Target, molybdenum cofactor guanylyltransferase from Shewanella amazonensis: MSLRIDAVILAGGQARRMGGQDKGLVELLGKPMIEHAITRIQPQVKEILINANRNQNLYAQFADCVFGDEDSGFLGPLAGMVTAMGKTQADLLLVVPCDCPCLPTDLVARMAAALEAEAADLAVASDGEYEQPVVMLLKPSLRDSMKAFLAAGERKIDFWYAKHKVAVVSFADQPNAFVNVNTPEQVEQLSKALTQ

Starting nanobody binder, numbered sequentially along the chain: EVQLVESGGGLVQPGGSLRLSCAASGFTFSLYKMSWVRQAPGKGLEWIGRILVAGRTKYNPSLKSLVTISRDNSKNTLYLQMNSLRAEDTATYYCATGTADDNLEALDYWGQGTTVTVSS

Folding the sequences together gives this model.
Amino acid sequence: MSLRIDAVILAGGQARRMGGQDKGLVELLGKPMIEHAITRIQPQVKEILINANRNQNLYAQFADCVFGDEDSGFLGPLAGMVTAMGKTQADLLLVVPCDCPCLPTDLVARMAAALEAEAADLAVASDGEYEQPVVMLLKPSLRDSMKAFLAAGERKIDFWYAKHKVAVVSFADQPNAFVNVNTPEQVEQLSKALTQ
Amino acid sequence: EVQLVESGGGLVQPGGSLRLSCAASGFTFSLYKMSWVRQAPGKGLEWIGRILVAGRTKYNPSLKSLVTISRDNSKNTLYLQMNSLRAEDTATYYCATGTADDNLEALDYWGQGTTVTVSS
């Protein structure tokens, strides 16, 4: 029997360096950033959920399940993750940001294998140099731990997952996989790289 | 303005297959989920299914073995493939879209429809 894996794409961030635009709707090669992320992830998972606190009608064009944070707190990416863990019926939940258009097509396979092999509570991706805290595969049963962390006033993702057994999974073989697109210059640079 | 134009309807024998097309213009087709709906003579509207922007589909459970929805965003065209057609599949078939959820009340723009008749 195979495990059910769902994904949540976190689309709550502001693109302040792009004039405060919704990051997930910034276009790359004529397509919204969220569409690039979905194209990479949808073959790897059963269902896609989108966490967004604005433009939910637009995000509903890309997924059946679009939701804001369950509390008024706006506590960063962990608030969206807590909400997603309450909504998913999957055995494992992949978390990815909306501003990574080049996510690995083997992301879930490699992270799930490491999670099992190390008997870890969660897996976190690495680009070979730095951990990518918003790219993780976790058990939804960690929801109460994450809620308690937020209730204590903490917000940093890596401080939260350090409380658990973590499998760090290197993707150094894919050096551009976790590039975030945060500025118009980065959009243009990546557009050129992808069309060569 | 928004236009949806269905084509490919006609007479088909029971057990046959048919592919309907919906040509879209007047909006950015590639950014909208699209739906197919049908209406048999003297009956109400029946939702067939919808396709999201990135290609994931959802179907009316009673029709899922009959139909396949696809899209070609580069051609602004939505498709409905129907197989193993039966007399009860005789209907006018509409493509539709909207800015809201997948229910019929949320579909703001409709084509004029194409008629499929399944008869021996």

All structures here are computed, so every effect on binding is a prediction rather than a measurement.

## Design 1

What does S30G + V53T do to the starting binder, the first template?

Result: The pair is predicted to impair binding severely, and the template stays. In the template, binder Ser30 only grazes target Glu35, while binder Val53 rests against target Gln61 and Phe62 and shares a backbone-to-backbone hydrogen bond with Gln61. The edited binder has no reliable pose. Threonine may put a hydroxyl where a methyl fits better, but glycine could also loosen CDR1.

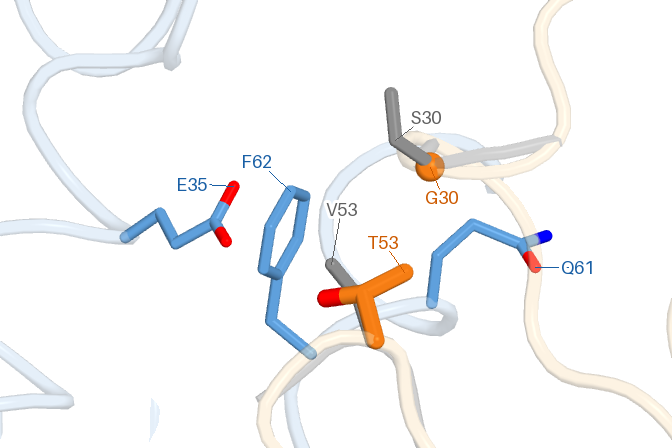
S30G + V53T is overlaid on the template's pose, with old side chains gray, new ones orange, and target Glu35, Gln61 and Phe62 blue. Throughout, dashed lines are the polar contacts of just the one model drawn; the discussion ignores those that don't recur across predictions.

## Design 2

How does CDR1 respond to the aromatic pair L31F + K33Y?

Result: Predicted affinity decreases sharply, so both edits are dropped. Binder Leu31 normally lies against target Pro32, and binder Lys33 hydrogen-bonds to the backbone of target Ala60 while packing and bonding with Gln61. With the rings present, the binder cannot be placed with confidence. Either could be too bulky.

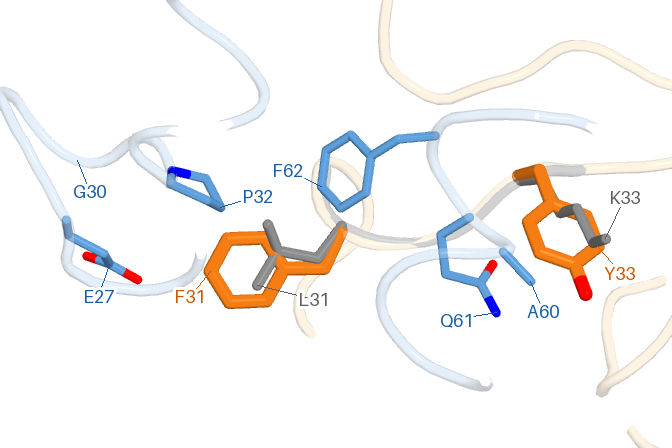
L31F + K33Y is laid onto the template's pose near target Pro32, Ala60 and Gln61.

## Design 3

What follows from Y32K + L107F, in CDR1 and CDR3?

Result: This design is predicted to improve binding and becomes the template. Binder residue 32 only brushes target Gln61, as tyrosine or lysine, and binder residue 107 has no lasting target contact in either form. The contacts do not explain the gain.

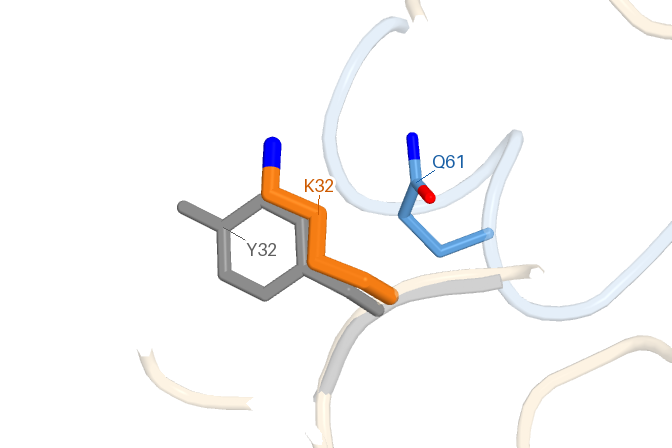
Y32K is shown beside target Gln61.

## Design 4

What happens when A54L enlarges a CDR2 side chain?

Result: Predicted affinity decreases, and alanine stays. Binder Ala54 touches target Ile38 and hydrogen-bonds through its backbone to target Gln42. Leucine keeps these contacts and reaches target Glu35, but elsewhere binder Lys58 loses its salt bridge to target Asp64. Fitting a larger group against this helix may disturb the rest of the interface.

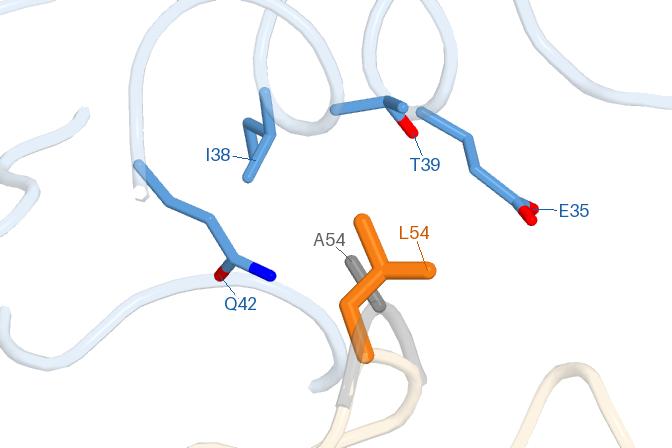
A54L is shown with target Glu35, Ile38, Thr39 and Gln42.

## Design 5

How does the binder fare with K33L + V53I?

Result: A large decrease in predicted affinity leaves the template unchanged. Binder Lys33 and Val53 both use their backbones to hydrogen-bond with target Gln61, and the valine also sits against Gln61 and Phe62. Although the new residues offer the same backbone groups, no dependable pose emerges. Side-chain shape or charge probably helps position those groups.

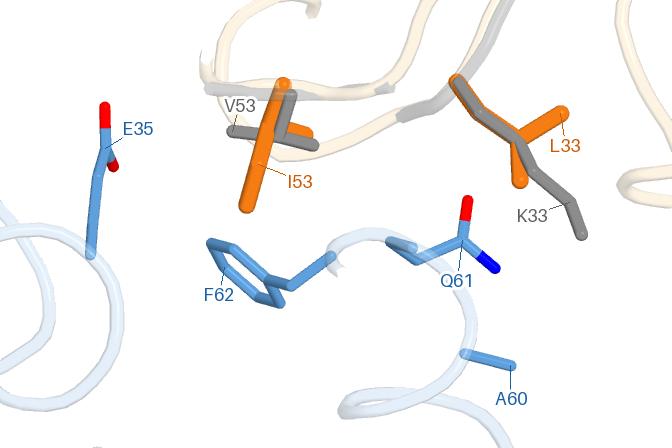
K33L + V53I is superimposed on the template's pose by target Ala60, Gln61 and Phe62.

## Design 6

What is the effect of L52S + R56Y in CDR2?

Result: These edits are predicted to impair binding greatly and are discarded. In the template, binder Leu52 covers target Phe62 and Ala63, while binder Arg56 hydrogen-bonds to the backbone of target Gln42, Val45 and Lys46. The new design's placement is uncertain. Serine offers less nonpolar surface and tyrosine lacks arginine's spread of hydrogen-bond donors, so either could be responsible.

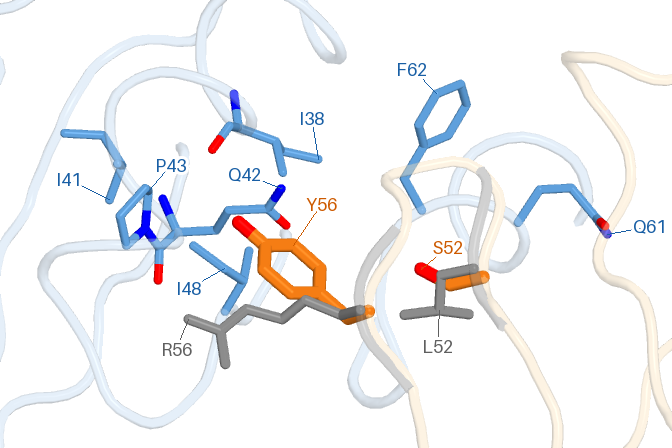
L52S + R56Y is overlaid on the template's pose near target Gln42, Gln61 and Phe62.

## Design 7

What does L52M + R56A do at the same positions?

Result: Predicted affinity decreases, so the template stands. Binder Met52 spreads over target Gln61, Phe62, Ala63 and Asp64, a wider patch than leucine covers. Binder Ala56, however, gives up arginine's bonds to the target backbone and scarcely reaches Gln42. The wider packing apparently does not make up for those bonds.

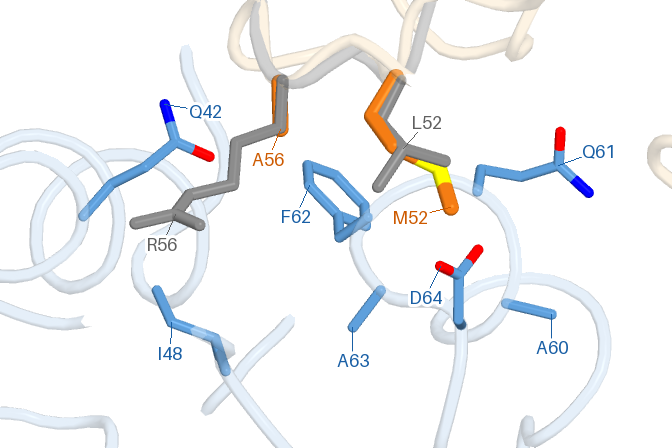
L52M + R56A is shown with target Gln42 and the stretch from Gln61 to Asp64.

## Design 8

How do the tyrosines of R50Y + A54Y affect the complex?

Result: They are predicted to impair binding severely, and neither is kept. The template has a salt bridge from binder Arg50 to target Asp64, and binder Ala54 sits against target Ile38. The edited binder finds no convincing pose. Crowding at position 54 would agree with design 4, though the edit at position 50 may also contribute.

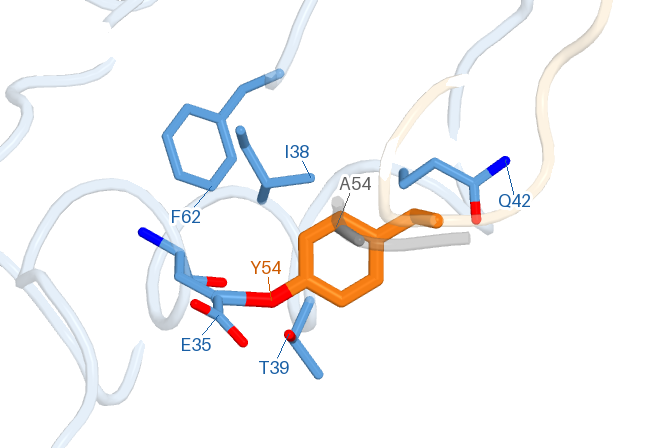
A54Y is shown among target Glu35, Ile38, Thr39, Gln42 and Phe62.

## Design 9

Which way does K33R + T99V move predicted affinity?

Result: It increases, and this design becomes the template. Binder Arg33 keeps lysine's backbone hydrogen bond to target Gln61 and adds packing on Gln61, a hydrogen bond to the Ala60 backbone and a salt bridge with Asp64. Binder Val99 settles against target Ala60, where threonine has no stable contact. Arginine's broad, charged tip plausibly suits these neighboring oxygen atoms, but the credit cannot be divided between the edits.

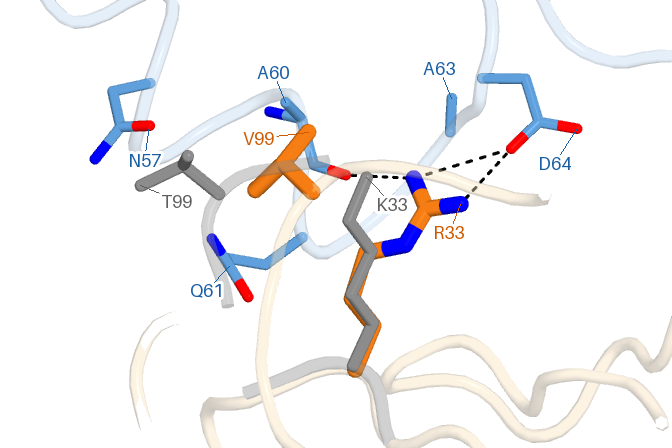
K33R + T99V is shown with target Ala60, Gln61 and Asp64.

## Design 10

What comes of the polar pair A54S + R56Q?

Result: Predicted affinity decreases steeply, and the template is retained. No trustworthy pose replaces the one in which binder Ala54 meets target Ile38 and binder Arg56 bonds to the target backbone. Serine is small, but its hydroxyl may suit isoleucine poorly. Glutamine, shorter than arginine and neutral, may fail to span target Gln42, Val45 and Lys46.

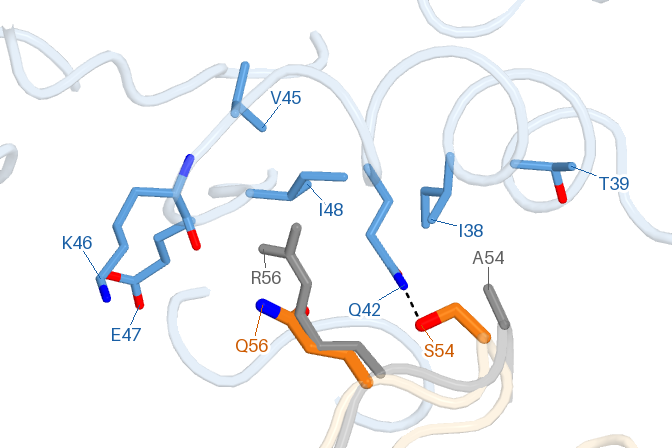
A54S + R56Q is laid onto the template's pose near target Ile38, Gln42, Val45 and Lys46.

## Design 11

What happens with K32Y + R50Y, which returns position 32 to tyrosine?

Result: The design is predicted to impair binding greatly and is set aside. Binder residue 32 still only skims target Gln61. Binder Tyr50 replaces the salt bridge to target Asp64 with a hydrogen bond and packing. The pose shifts, separating binder Val99 from target Ala60, though it also moves binder Asp101 away from the like-charged Asp64. The ring may force this shift, but reversing part of design 3 could matter too.

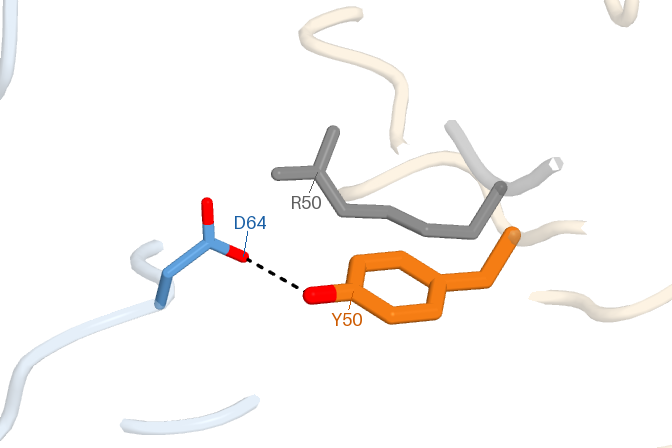
R50Y is shown beside target Asp64.

## Design 12

How does D102G + E105R, which makes CDR3 more positive, affect the binder?

Result: Predicted affinity increases, and both edits enter the template. Neither position touches the target consistently, before or after. Elsewhere, binder Lys58 gains a salt bridge to target Glu47, binder Asp101 no longer sits near target Asp64, and binder Val99 leaves target Ala60. The benefit may be indirect, through a better charge match with this acidic patch.

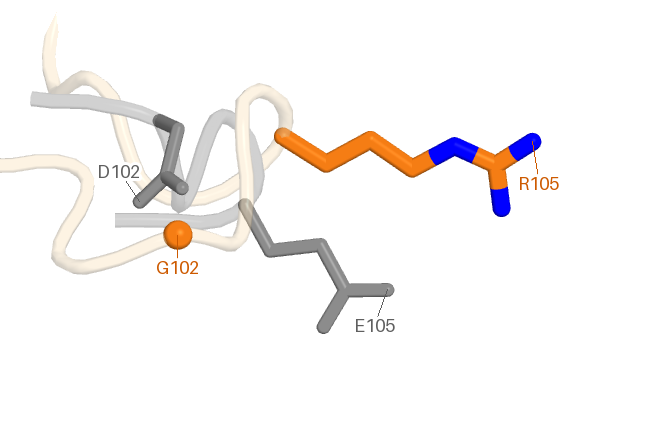
D102G + E105R is shown with the old binder laid onto the new pose and no target residue close enough to draw.

## Design 13

What does V53M + R56Q do to this template?

Result: The pair is predicted to impair binding severely and is not carried forward. It alters both binder Val53, which fits against target Gln61 and Phe62, and binder Arg56, which holds the target backbone around Val45. No reliable pose remains. R56Q also appears in design 10, which casts suspicion on it without clearing methionine.

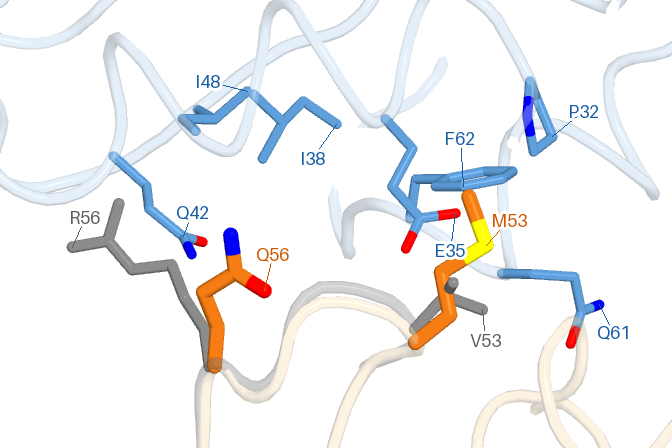
V53M + R56Q is superimposed on the template's pose near target Gln42, Gln61 and Phe62.

## Design 14

What follows when R33N + L52V shortens two side chains?

Result: Predicted affinity decreases sharply, so the template holds. Binder Arg33 ordinarily engages target Ala60, Gln61 and Asp64, and binder Leu52 lies on target Phe62 and Ala63. The shorter residues may not reach these partners, although the new pose is too uncertain to show it.

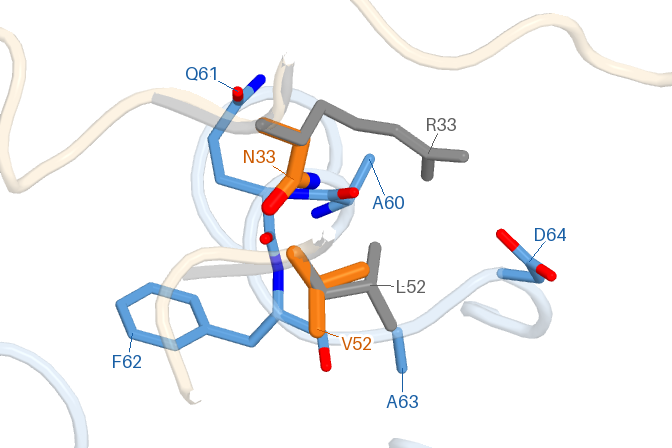
R33N + L52V is overlaid on the template's pose along target Ala60 to Asp64.

## Design 15

What is the effect of the charge reversal R56D?

Result: This edit alone is predicted to impair binding greatly, and arginine stays. Binder Arg56 donates hydrogen bonds to the backbone of target Gln42, Val45 and Lys46, whereas the aspartate design cannot be placed reliably. A carboxylate cannot donate to backbone carbonyls and probably repels them.

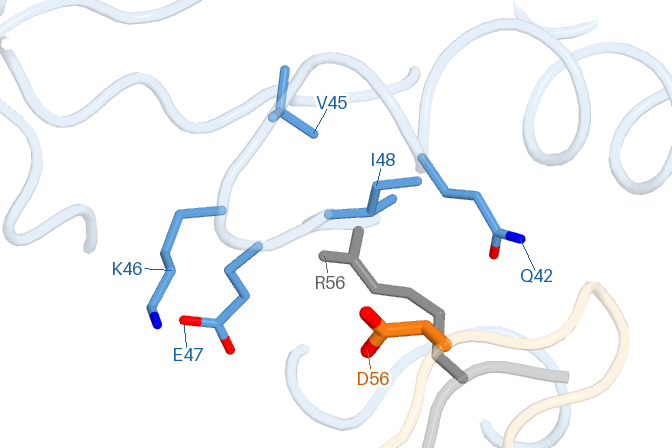
R56D is laid onto the template's pose by target Gln42, Val45, Lys46 and Glu47.

## Design 16

How does L31N, a swap of similar size in CDR1, turn out?

Result: Predicted affinity decreases greatly, and leucine is kept. Binder Leu31 leans on target Pro32, but with asparagine no credible pose is found. The nonpolar proline ring likely favors a hydrocarbon neighbor over an amide that needs hydrogen-bond partners.

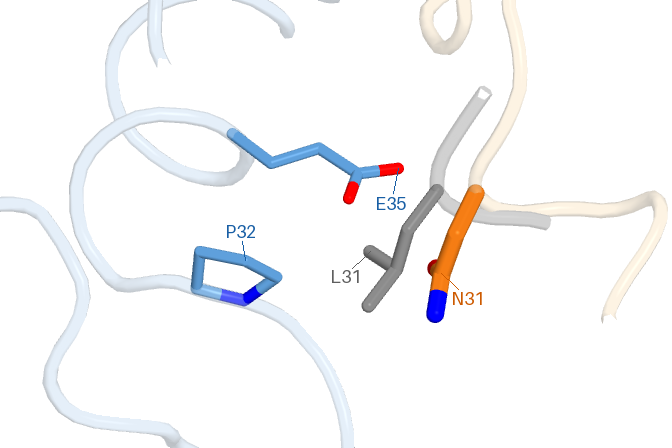
L31N is overlaid on the template's pose near target Pro32 and Glu35.

## Design 17

What does R50H do in CDR2?

Result: It is predicted to improve binding and joins the template. Binder His50 hydrogen-bonds to target Asp64 in place of arginine's salt bridge, and binder Arg56 stops packing against target Gln42. These contacts alone do not explain the gain, and Tyr50 also bonds to Asp64 in design 11. Perhaps compact histidine fits more easily than either larger residue, while binder Arg33 and Lys58 balance the acid's charge.

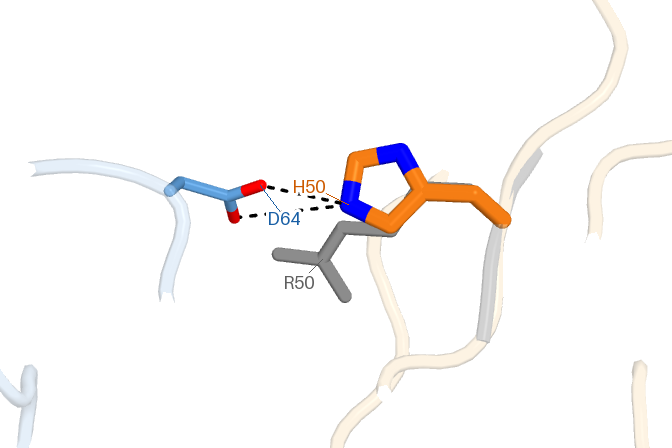
R50H is shown beside target Asp64.

## What the predictions favor

Design 17 is the best overall. It carries Y32K + K33R + R50H + T99V + D102G + E105R + L107F, has a confidently modelled interface, and is predicted to bind far better than the start.

Final sequence: EVQLVESGGGLVQPGGSLRLSCAASGFTFSLKRMSWVRQAPGKGLEWIGHILVAGRTKYNPSLKSLVTISRDNSKNTLYLQMNSLRAEDTATYYCATGVADGNLRAFDYWGQGTTVTVSS

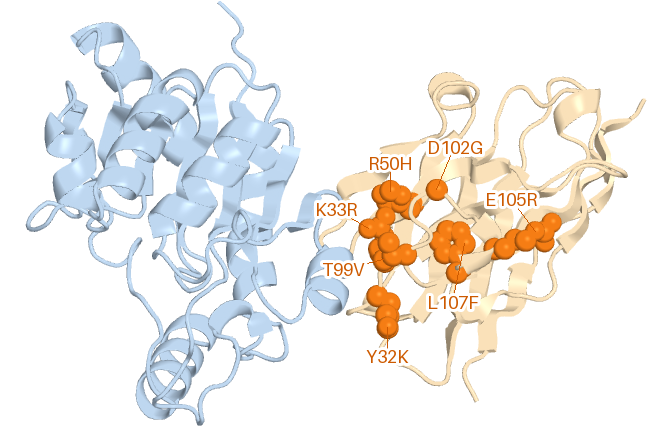
The final complex is shown with the target pale blue, the binder pale orange, and side chains that differ from the start as orange spheres.

CDR1 and CDR2 carry the modelled interface. For nonpolar packing, the predictions favor binder Leu31 on target Pro32, binder Leu52 and Val53 along target Gln61 to Ala63, and a small binder Ala54 against target Ile38.

For polar contacts, they favor long, positive hydrogen-bond donors: binder Arg56 for the backbone of target Gln42, Val45 and Lys46, and binder Arg33 for target Ala60, Gln61 and Asp64. Compact binder His50 also serves target Asp64, and binder Lys58 pairs with target Glu47 and Asp64. A less acidic CDR3 appears to help indirectly.

The clearest things to avoid in the binder, each shown by a lone edit, are aspartate at 56, polar asparagine at 31 and bulky leucine at 54. Paired edits argue less directly against replacing Val53, shortening residues 33 or 52, using a neutral residue at 56, or placing tyrosine at 33 or 50.